Designing a nanobody against a DNA polymerase beta domain protein

A surface that mixes oily side chains, charges and exposed backbone poses an awkward problem: a binder must displace water without leaving buried polar groups unpaired. The target here, a DNA polymerase beta domain protein region from the Terrabacteria group, offered such a surface across its helices and strands. All structures and binding outcomes below were predicted by a model, and none was measured.

Target sequence: MIEELLVEARQQLLDSELERILPLLEEEYAADAVYLFGSAATGDVHQWSDLDLVIIKETDQRFLDRIKDVIELVQPQVGMDIIVYTPQEFGRLSEERPFVREEILAKSKVLCAK

Starting nanobody: EVQLVESGGGLVQPGGSLRLSCTASGMSSHFKSMGWYRQAPGNQRELAATIYVLGATTYADSVKGRFTISRDKNTVYLQMNSLKPEDTAVYYCHLIESRYPRPDEHYWGQGTQVTVSS

Co-folded model of the target and the binder:
Amino acid sequence: MIEELLVEARQQLLDSELERILPLLEEEYAADAVYLFGSAATGDVHQWSDLDLVIIKETDQRFLDRIKDVIELVQPQVGMDIIVYTPQEFGRLSEERPFVREEILAKSKVLCAK
Amino acid sequence: EVQLVESGGGLVQPGGSLRLSCTASGMSSHFKSMGWYRQAPGNQRELAATIYVLGATTYADSVKGRFTISRDKNTVYLQMNSLKPEDTAVYYCHLIESRYPRPDEHYWGQGTQVTVSS
């Protein structure tokens, strides 16, 4: 089917982008962990699917400055939604919405963790 | 290959405490979570507690406030306080590795018996 070929091509593009950026996030940004969420993580990839990333990093930077630094470093070549939480911030979110966060955590992929 | 070695089960009186431990060997950088499931005779295996790689935890409602899960590197602990007869079960260590885009890989220990009886 044509749609199946487009999805396979998108999957390959997303895989290639992850392969390219993970060393940058792990080694240069020194992330504590990188999670993939969303349709790419659940395997429900469509021809327009993006990468939804949550990065855990100990930092004193302001929320938006973290995101800008990651974007500048990785130079996204696909649609990419990036959020950077400290471990404490992520822990608090899990506590505030335990049912939803437990399901979100269960469906994520761990791209790297130290 | 991931292997899980459990210890700490036993017989205890109601109101007592036990500490389970489980050490994993062969874990990869794709480690997602470790935890404990339990199975009483005649029941399905059910989640008791999970801890994720960065420390987020989940608990079954039946054990909240009494059980505490923690992790030190490749070893997970379950501190079980205020034990009740209904906590009697075989407790299984569980580990998930999650590697994009493959399905999650699940690993199980052989189980350790916890018996709460007067």

Numbering is sequential along each chain and follows no antibody scheme. Each mutant was compared with the parent sequence, meaning the best binder up to that point, and its swaps were kept only where stated. The starting nanobody had no reliable placement on the target.

When it came to Ser29 to Tyr, Tyr100 to Ile and Asp104 to Ser, predicted binding got worse. The swaps added bulk to CDR1 and took a ring and a charge from CDR3, but with neither binder reliably placed, no contacts explained the loss.

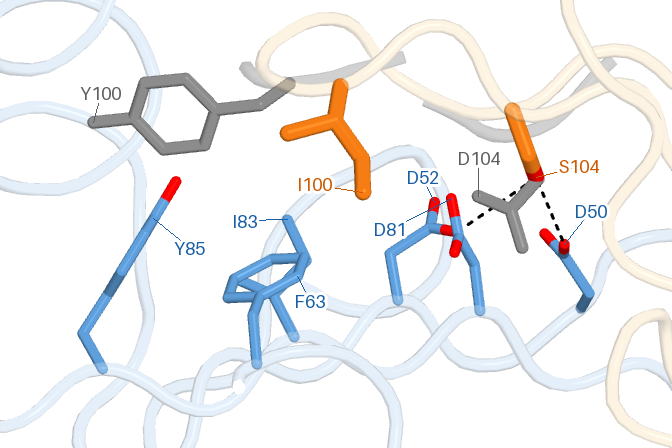
Tyr100 to Ile and Asp104 to Ser near target Asp50, Phe63 and Tyr85, with the old binder overlaid on the new pose, old side chains gray, new ones orange and target residues blue. In every panel, a dashed line is a polar contact in that particular model; the description keeps to bonds found in a majority of the models.

For the mutant with Ser29 to Val, Tyr52 to His and Ser98 to Gly, computed binding strength shrank. All three loops changed and the pose remained uncertain, so no single swap could be blamed.

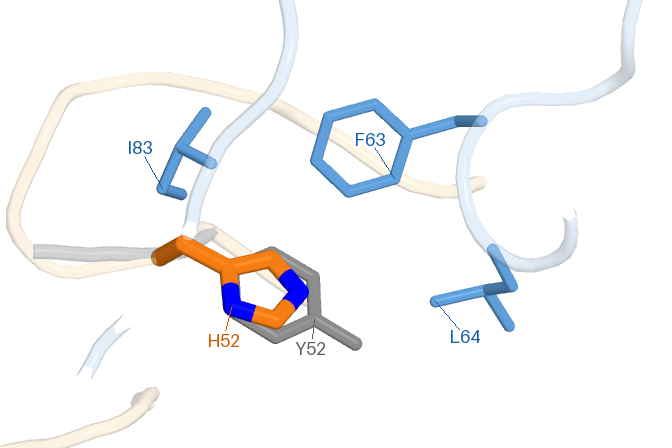
Tyr52 to His near target Phe63, Leu64 and Ile83, with the old binder overlaid on the new pose.

Against the target, the Leu54 to Ala form was predicted to perform better than the parent sequence. A well-defined complex appeared, with Ala54 in CDR2 resting against target Tyr35 and Phe90. A methyl group may have fitted beside these rings where leucine was too bulky. The swap was kept.

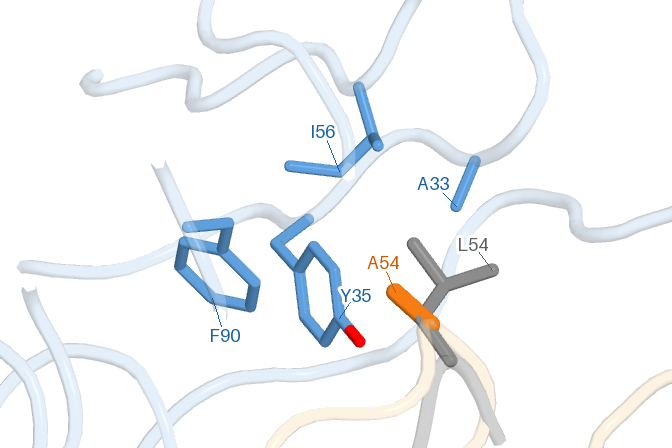
Leu54 to Ala beside target Tyr35, Ile56 and Phe90.

Giving the binder Tyr100 to Phe resulted in a predicted loss of binding. Tyr100 had hydrogen-bonded to target Gln11 and Asp15 while lying against Asp15, Leu18, Leu36, Lys109 and Leu111. Phenylalanine kept the ring, yet the pose became uncertain, suggesting that the hydroxyl mattered.

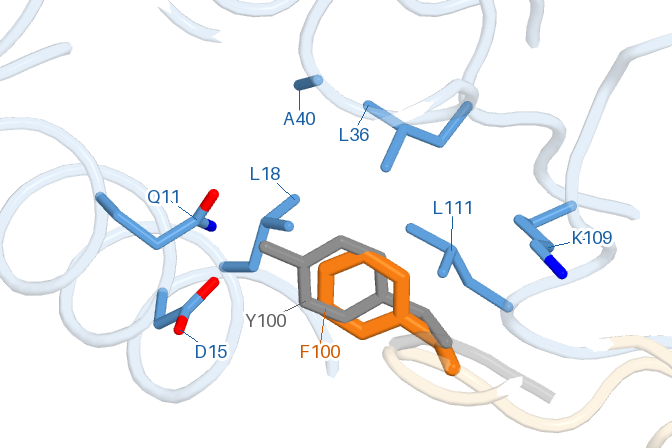
Tyr100 to Phe among target Gln11, Asp15, Leu18 and Leu36.

Following Lys32 to Thr, modelled affinity fell sharply relative to the parent sequence. Lys32 in CDR1 had hydrogen-bonded to the target backbone at Leu105, Ala106 and Ser108 and leaned on Val110. Carbonyls at a helix end suit a positive amine, and threonine, short and neutral, probably could not substitute. No dependable pose remained.

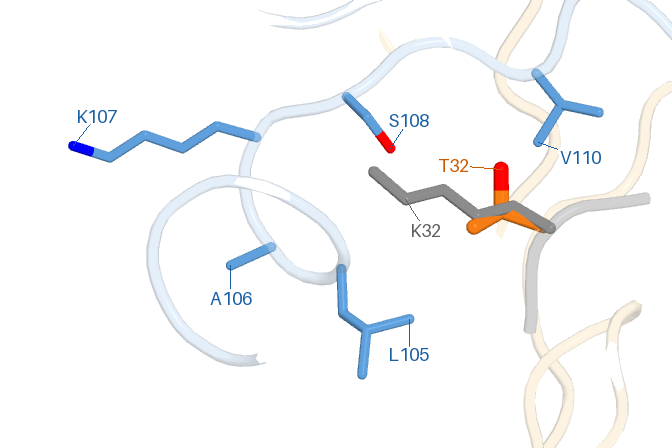
Lys32 to Thr near target Leu105, Ala106, Ser108 and Val110.

As for Tyr100 to Arg, predicted binding got worse, and the binder's position became unclear. Arginine could in principle pair with target Asp15, but it probably suited the surrounding leucines less well than an aromatic ring did.

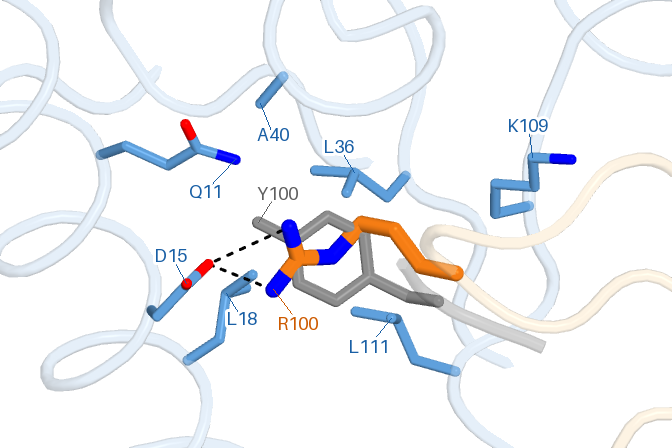
Tyr100 to Arg among target Asp15, Leu18, Leu36 and Leu111.

For the Ala54 to Asp mutant, computed binding strength shrank greatly. Alanine had sat against target Tyr35 and Phe90, where a carboxylate would presumably shed water with little compensation. The mutant could not be placed with confidence.

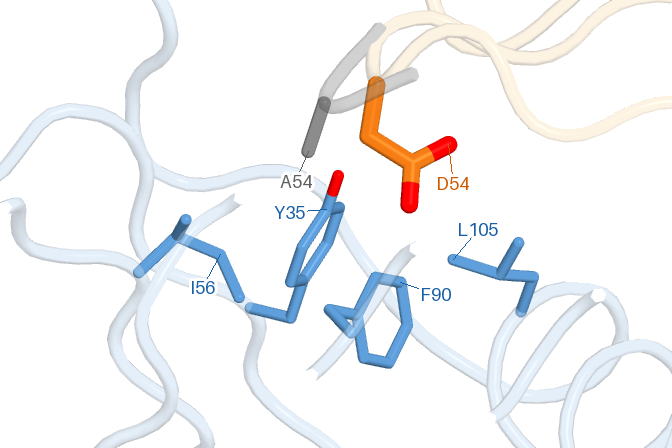
Ala54 to Asp beside target Tyr35, Ile56 and Phe90.

The Tyr100 to Ala form performed far worse than the parent sequence in the prediction, and had no settled pose. It lacked both the hydroxyl that reached target Gln11 and Asp15 and the ring that covered the leucines, which may explain why it cost more than phenylalanine.

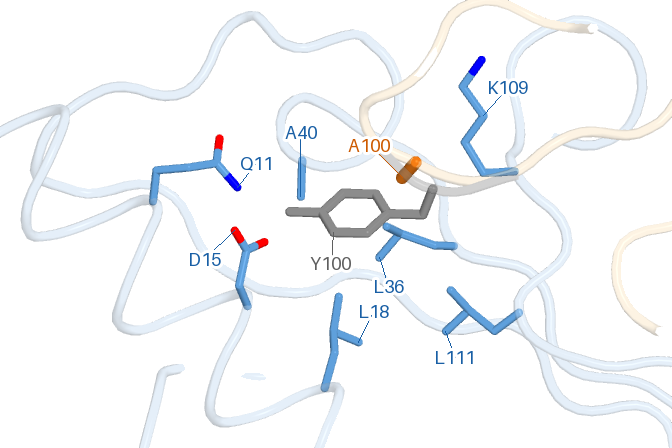
Tyr100 to Ala among target Gln11, Asp15, Leu36 and Leu111.

When the binder took on Ser98 to Pro, Tyr100 to Lys and Pro103 to Arg, the result was a large predicted loss. Ser98 had hydrogen-bonded to the backbone of target Ser108 and touched Lys109, which the binder's Pro103 only grazed. No clear pose survived. Losing the tyrosine probably contributed, but the effects could not be separated.

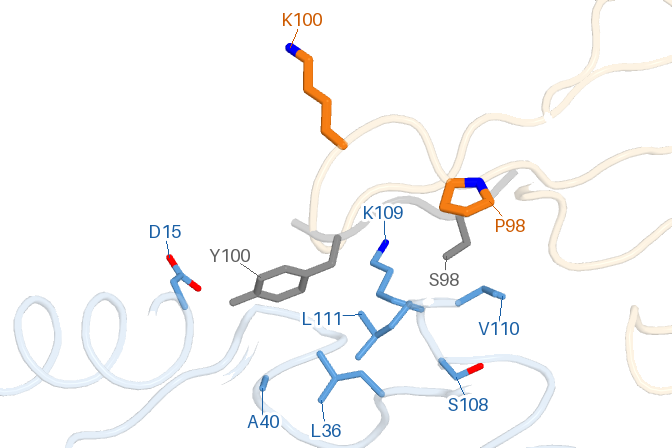
Tyr100 to Lys and Ser98 to Pro, overlaid on the earlier pose near target Asp15, Ser108 and Lys109.

After Ala56 to Arg, expected affinity dropped far below that of the parent sequence. Ala56 had nestled against target Leu105, a nonpolar contact that likely could not accommodate a long, charged side chain. The mutant's placement was unreliable.

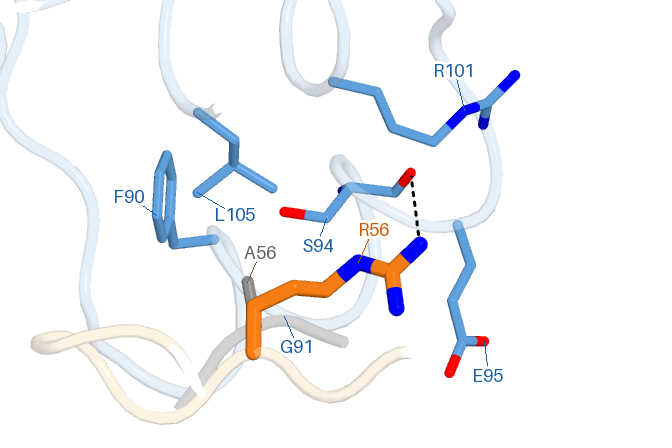
Ala56 to Arg near target Phe90, Arg101 and Leu105.

With Tyr100 to Trp, predicted binding got worse and the pose lost definition. Aromatic character alone again seemed insufficient: the larger indole probably could not reproduce tyrosine's hydrogen bonds to target Gln11 and Asp15.

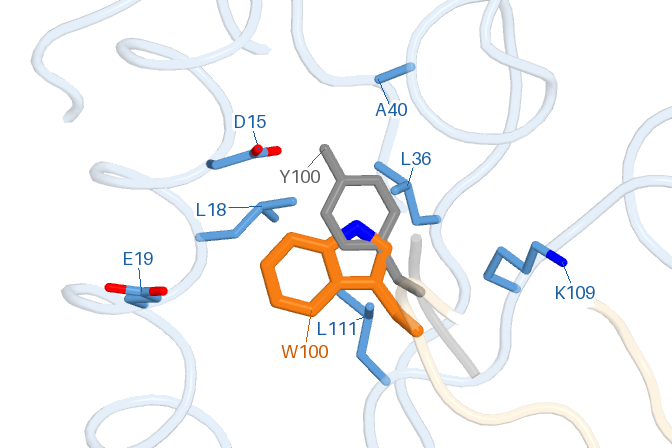
Tyr100 to Trp among target Asp15, Leu18, Leu36 and Leu111.

For the mutant carrying Tyr52 to Gln, Ser98 to Lys and Asp104 to Glu, modelled binding strength shrank severely. Tyr52 had lain against target Leu105, Ser98 had bonded to the target backbone, and Asp104 had formed a salt bridge with target Lys109. The new lysine might have repelled Lys109, but with simultaneous swaps and no trustworthy pose, the cause stayed open.

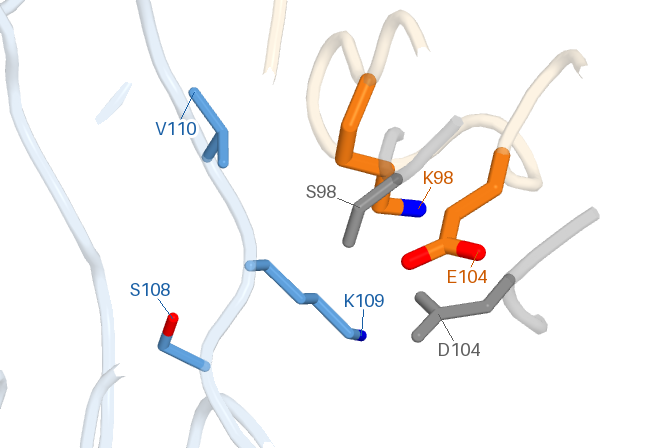
Ser98 to Lys and Asp104 to Glu beside target Ser108, Lys109 and Val110.

Against the target, the Tyr52 to Arg form was computed to perform far worse than the parent sequence. It replaced the ring on target Leu105 with a flexible cation, plausibly a poor cover for a hydrophobic side chain, and no convincing complex emerged.

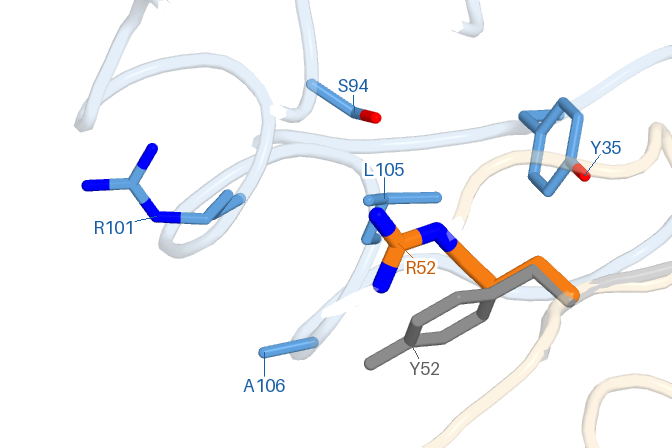
Tyr52 to Arg, overlaid on the earlier pose near target Tyr35, Arg101 and Leu105.

Giving the binder His30 to Asn, Val53 to Pro and Arg102 to Tyr brought a large improvement in predicted binding. Pro53 retained valine's contacts with target Tyr35, Val110 and Ala113 and added a hydrogen bond from its own backbone to Tyr35, perhaps by stiffening CDR2 in a suitable shape. Asn30, like the histidine, only brushed the target, and Tyr102 kept arginine's backbone hydrogen bond to target Lys109.

Elsewhere, framework Arg71 gained a hydrogen bond to the backbone of target Lys114, while Lys32 lost its bond to target Leu105 and Ala54 left target Tyr35 and Phe90. The binder appeared to have shifted, and no swap could be credited alone. All three were carried forward.

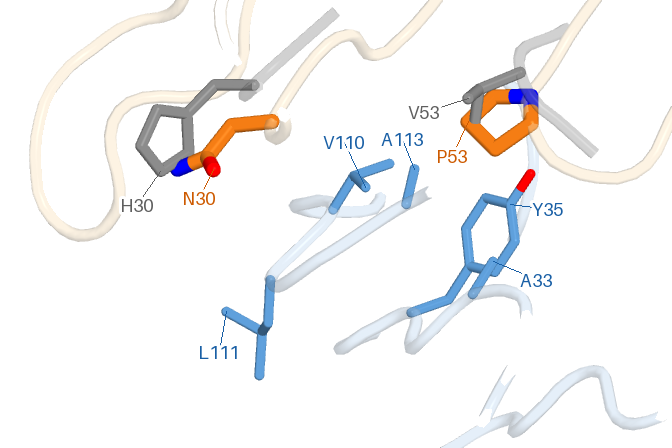
Val53 to Pro and His30 to Asn near target Tyr35, Val110, Leu111 and Ala113.

Following Ser29 to Gly, modelled affinity increased over the new parent sequence. Serine had scarcely reached target Ala113, and glycine made no lasting contact. However, neighbouring Asn30 now pressed against target Val110 and hydrogen-bonded to the backbone of Val110 and Leu111. Glycine's flexibility may have let CDR1 settle against that strand. The swap was kept.

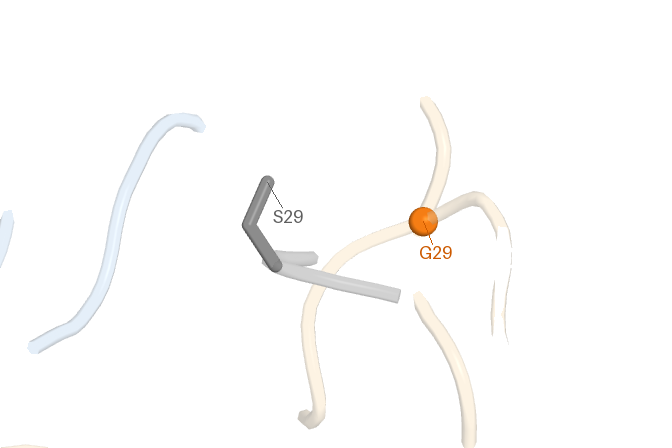
Ser29 to Gly, with the old binder overlaid on the new pose and no target residue near enough to draw.

When it came to Lys32 to Phe, predicted binding got much worse. Lysine had bonded to the backbone of target Ala106 and Ser108 and leaned on Val110, whereas phenylalanine found no steady partner, and the binder's Asn30 lost its hold too. Binder Phe31, Thr57 and Thr58 gained contacts with target Val110, Ser94 and Arg101, respectively, but these apparently could not make up for the lost hydrogen bonds.

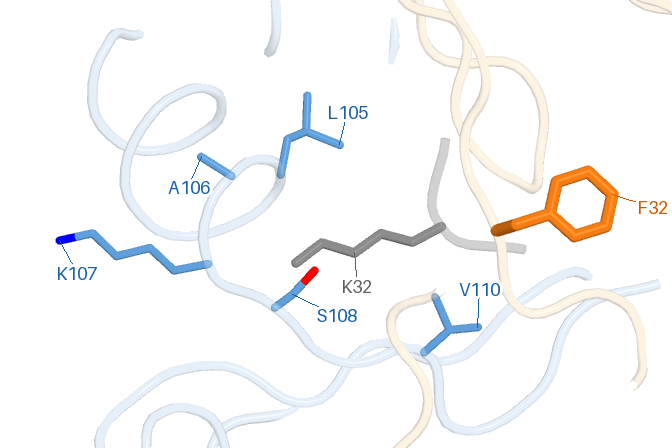
Lys32 to Phe near target Ala106, Ser108 and Val110.

The best design combined Ser29 to Gly, His30 to Asn, Val53 to Pro, Leu54 to Ala and Arg102 to Tyr. It had a confidently modelled interface and was predicted to bind far better than the starting nanobody.

Final sequence: EVQLVESGGGLVQPGGSLRLSCTASGMSGNFKSMGWYRQAPGNQRELAATIYPAGATTYADSVKGRFTISRDKNTVYLQMNSLKPEDTAVYYCHLIESRYPYPDEHYWGQGTQVTVSS

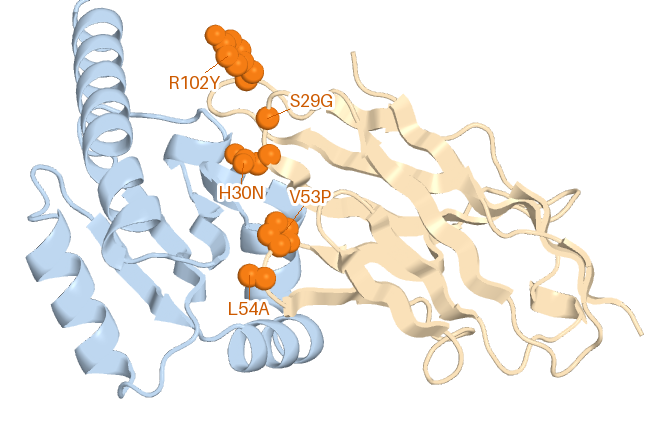
The whole final complex, with the target pale blue, the binder pale orange and side chains that differ from the start as orange spheres.

The predictions favored tyrosine at binder position 100, its ring among the target's leucines and its hydroxyl reaching Gln11 and Asp15. They also favored polar partners for the target's backbone: Lys32 at target Ala106 and Ser108, and Asn30, beside a flexible Gly29, at target Val110 and Leu111. Binder Arg71, Ser98 and Tyr102 supplied further hydrogen bonds and Asp104 a salt bridge, though none was tested alone.

In CDR2, the predictions favored close nonpolar packing, with Tyr52 on target Leu105, Pro53 (never isolated) on target Tyr35, and small side chains at 54 and 56. In the final model, Ala54 lay against target Asp32 and Ile56, and Ala56 against target Phe90 and Leu105. They argued against arginine at binder positions 52 or 56, leucine or aspartate at 54, and every replacement tried for Lys32 or Tyr100, even the aromatic ones.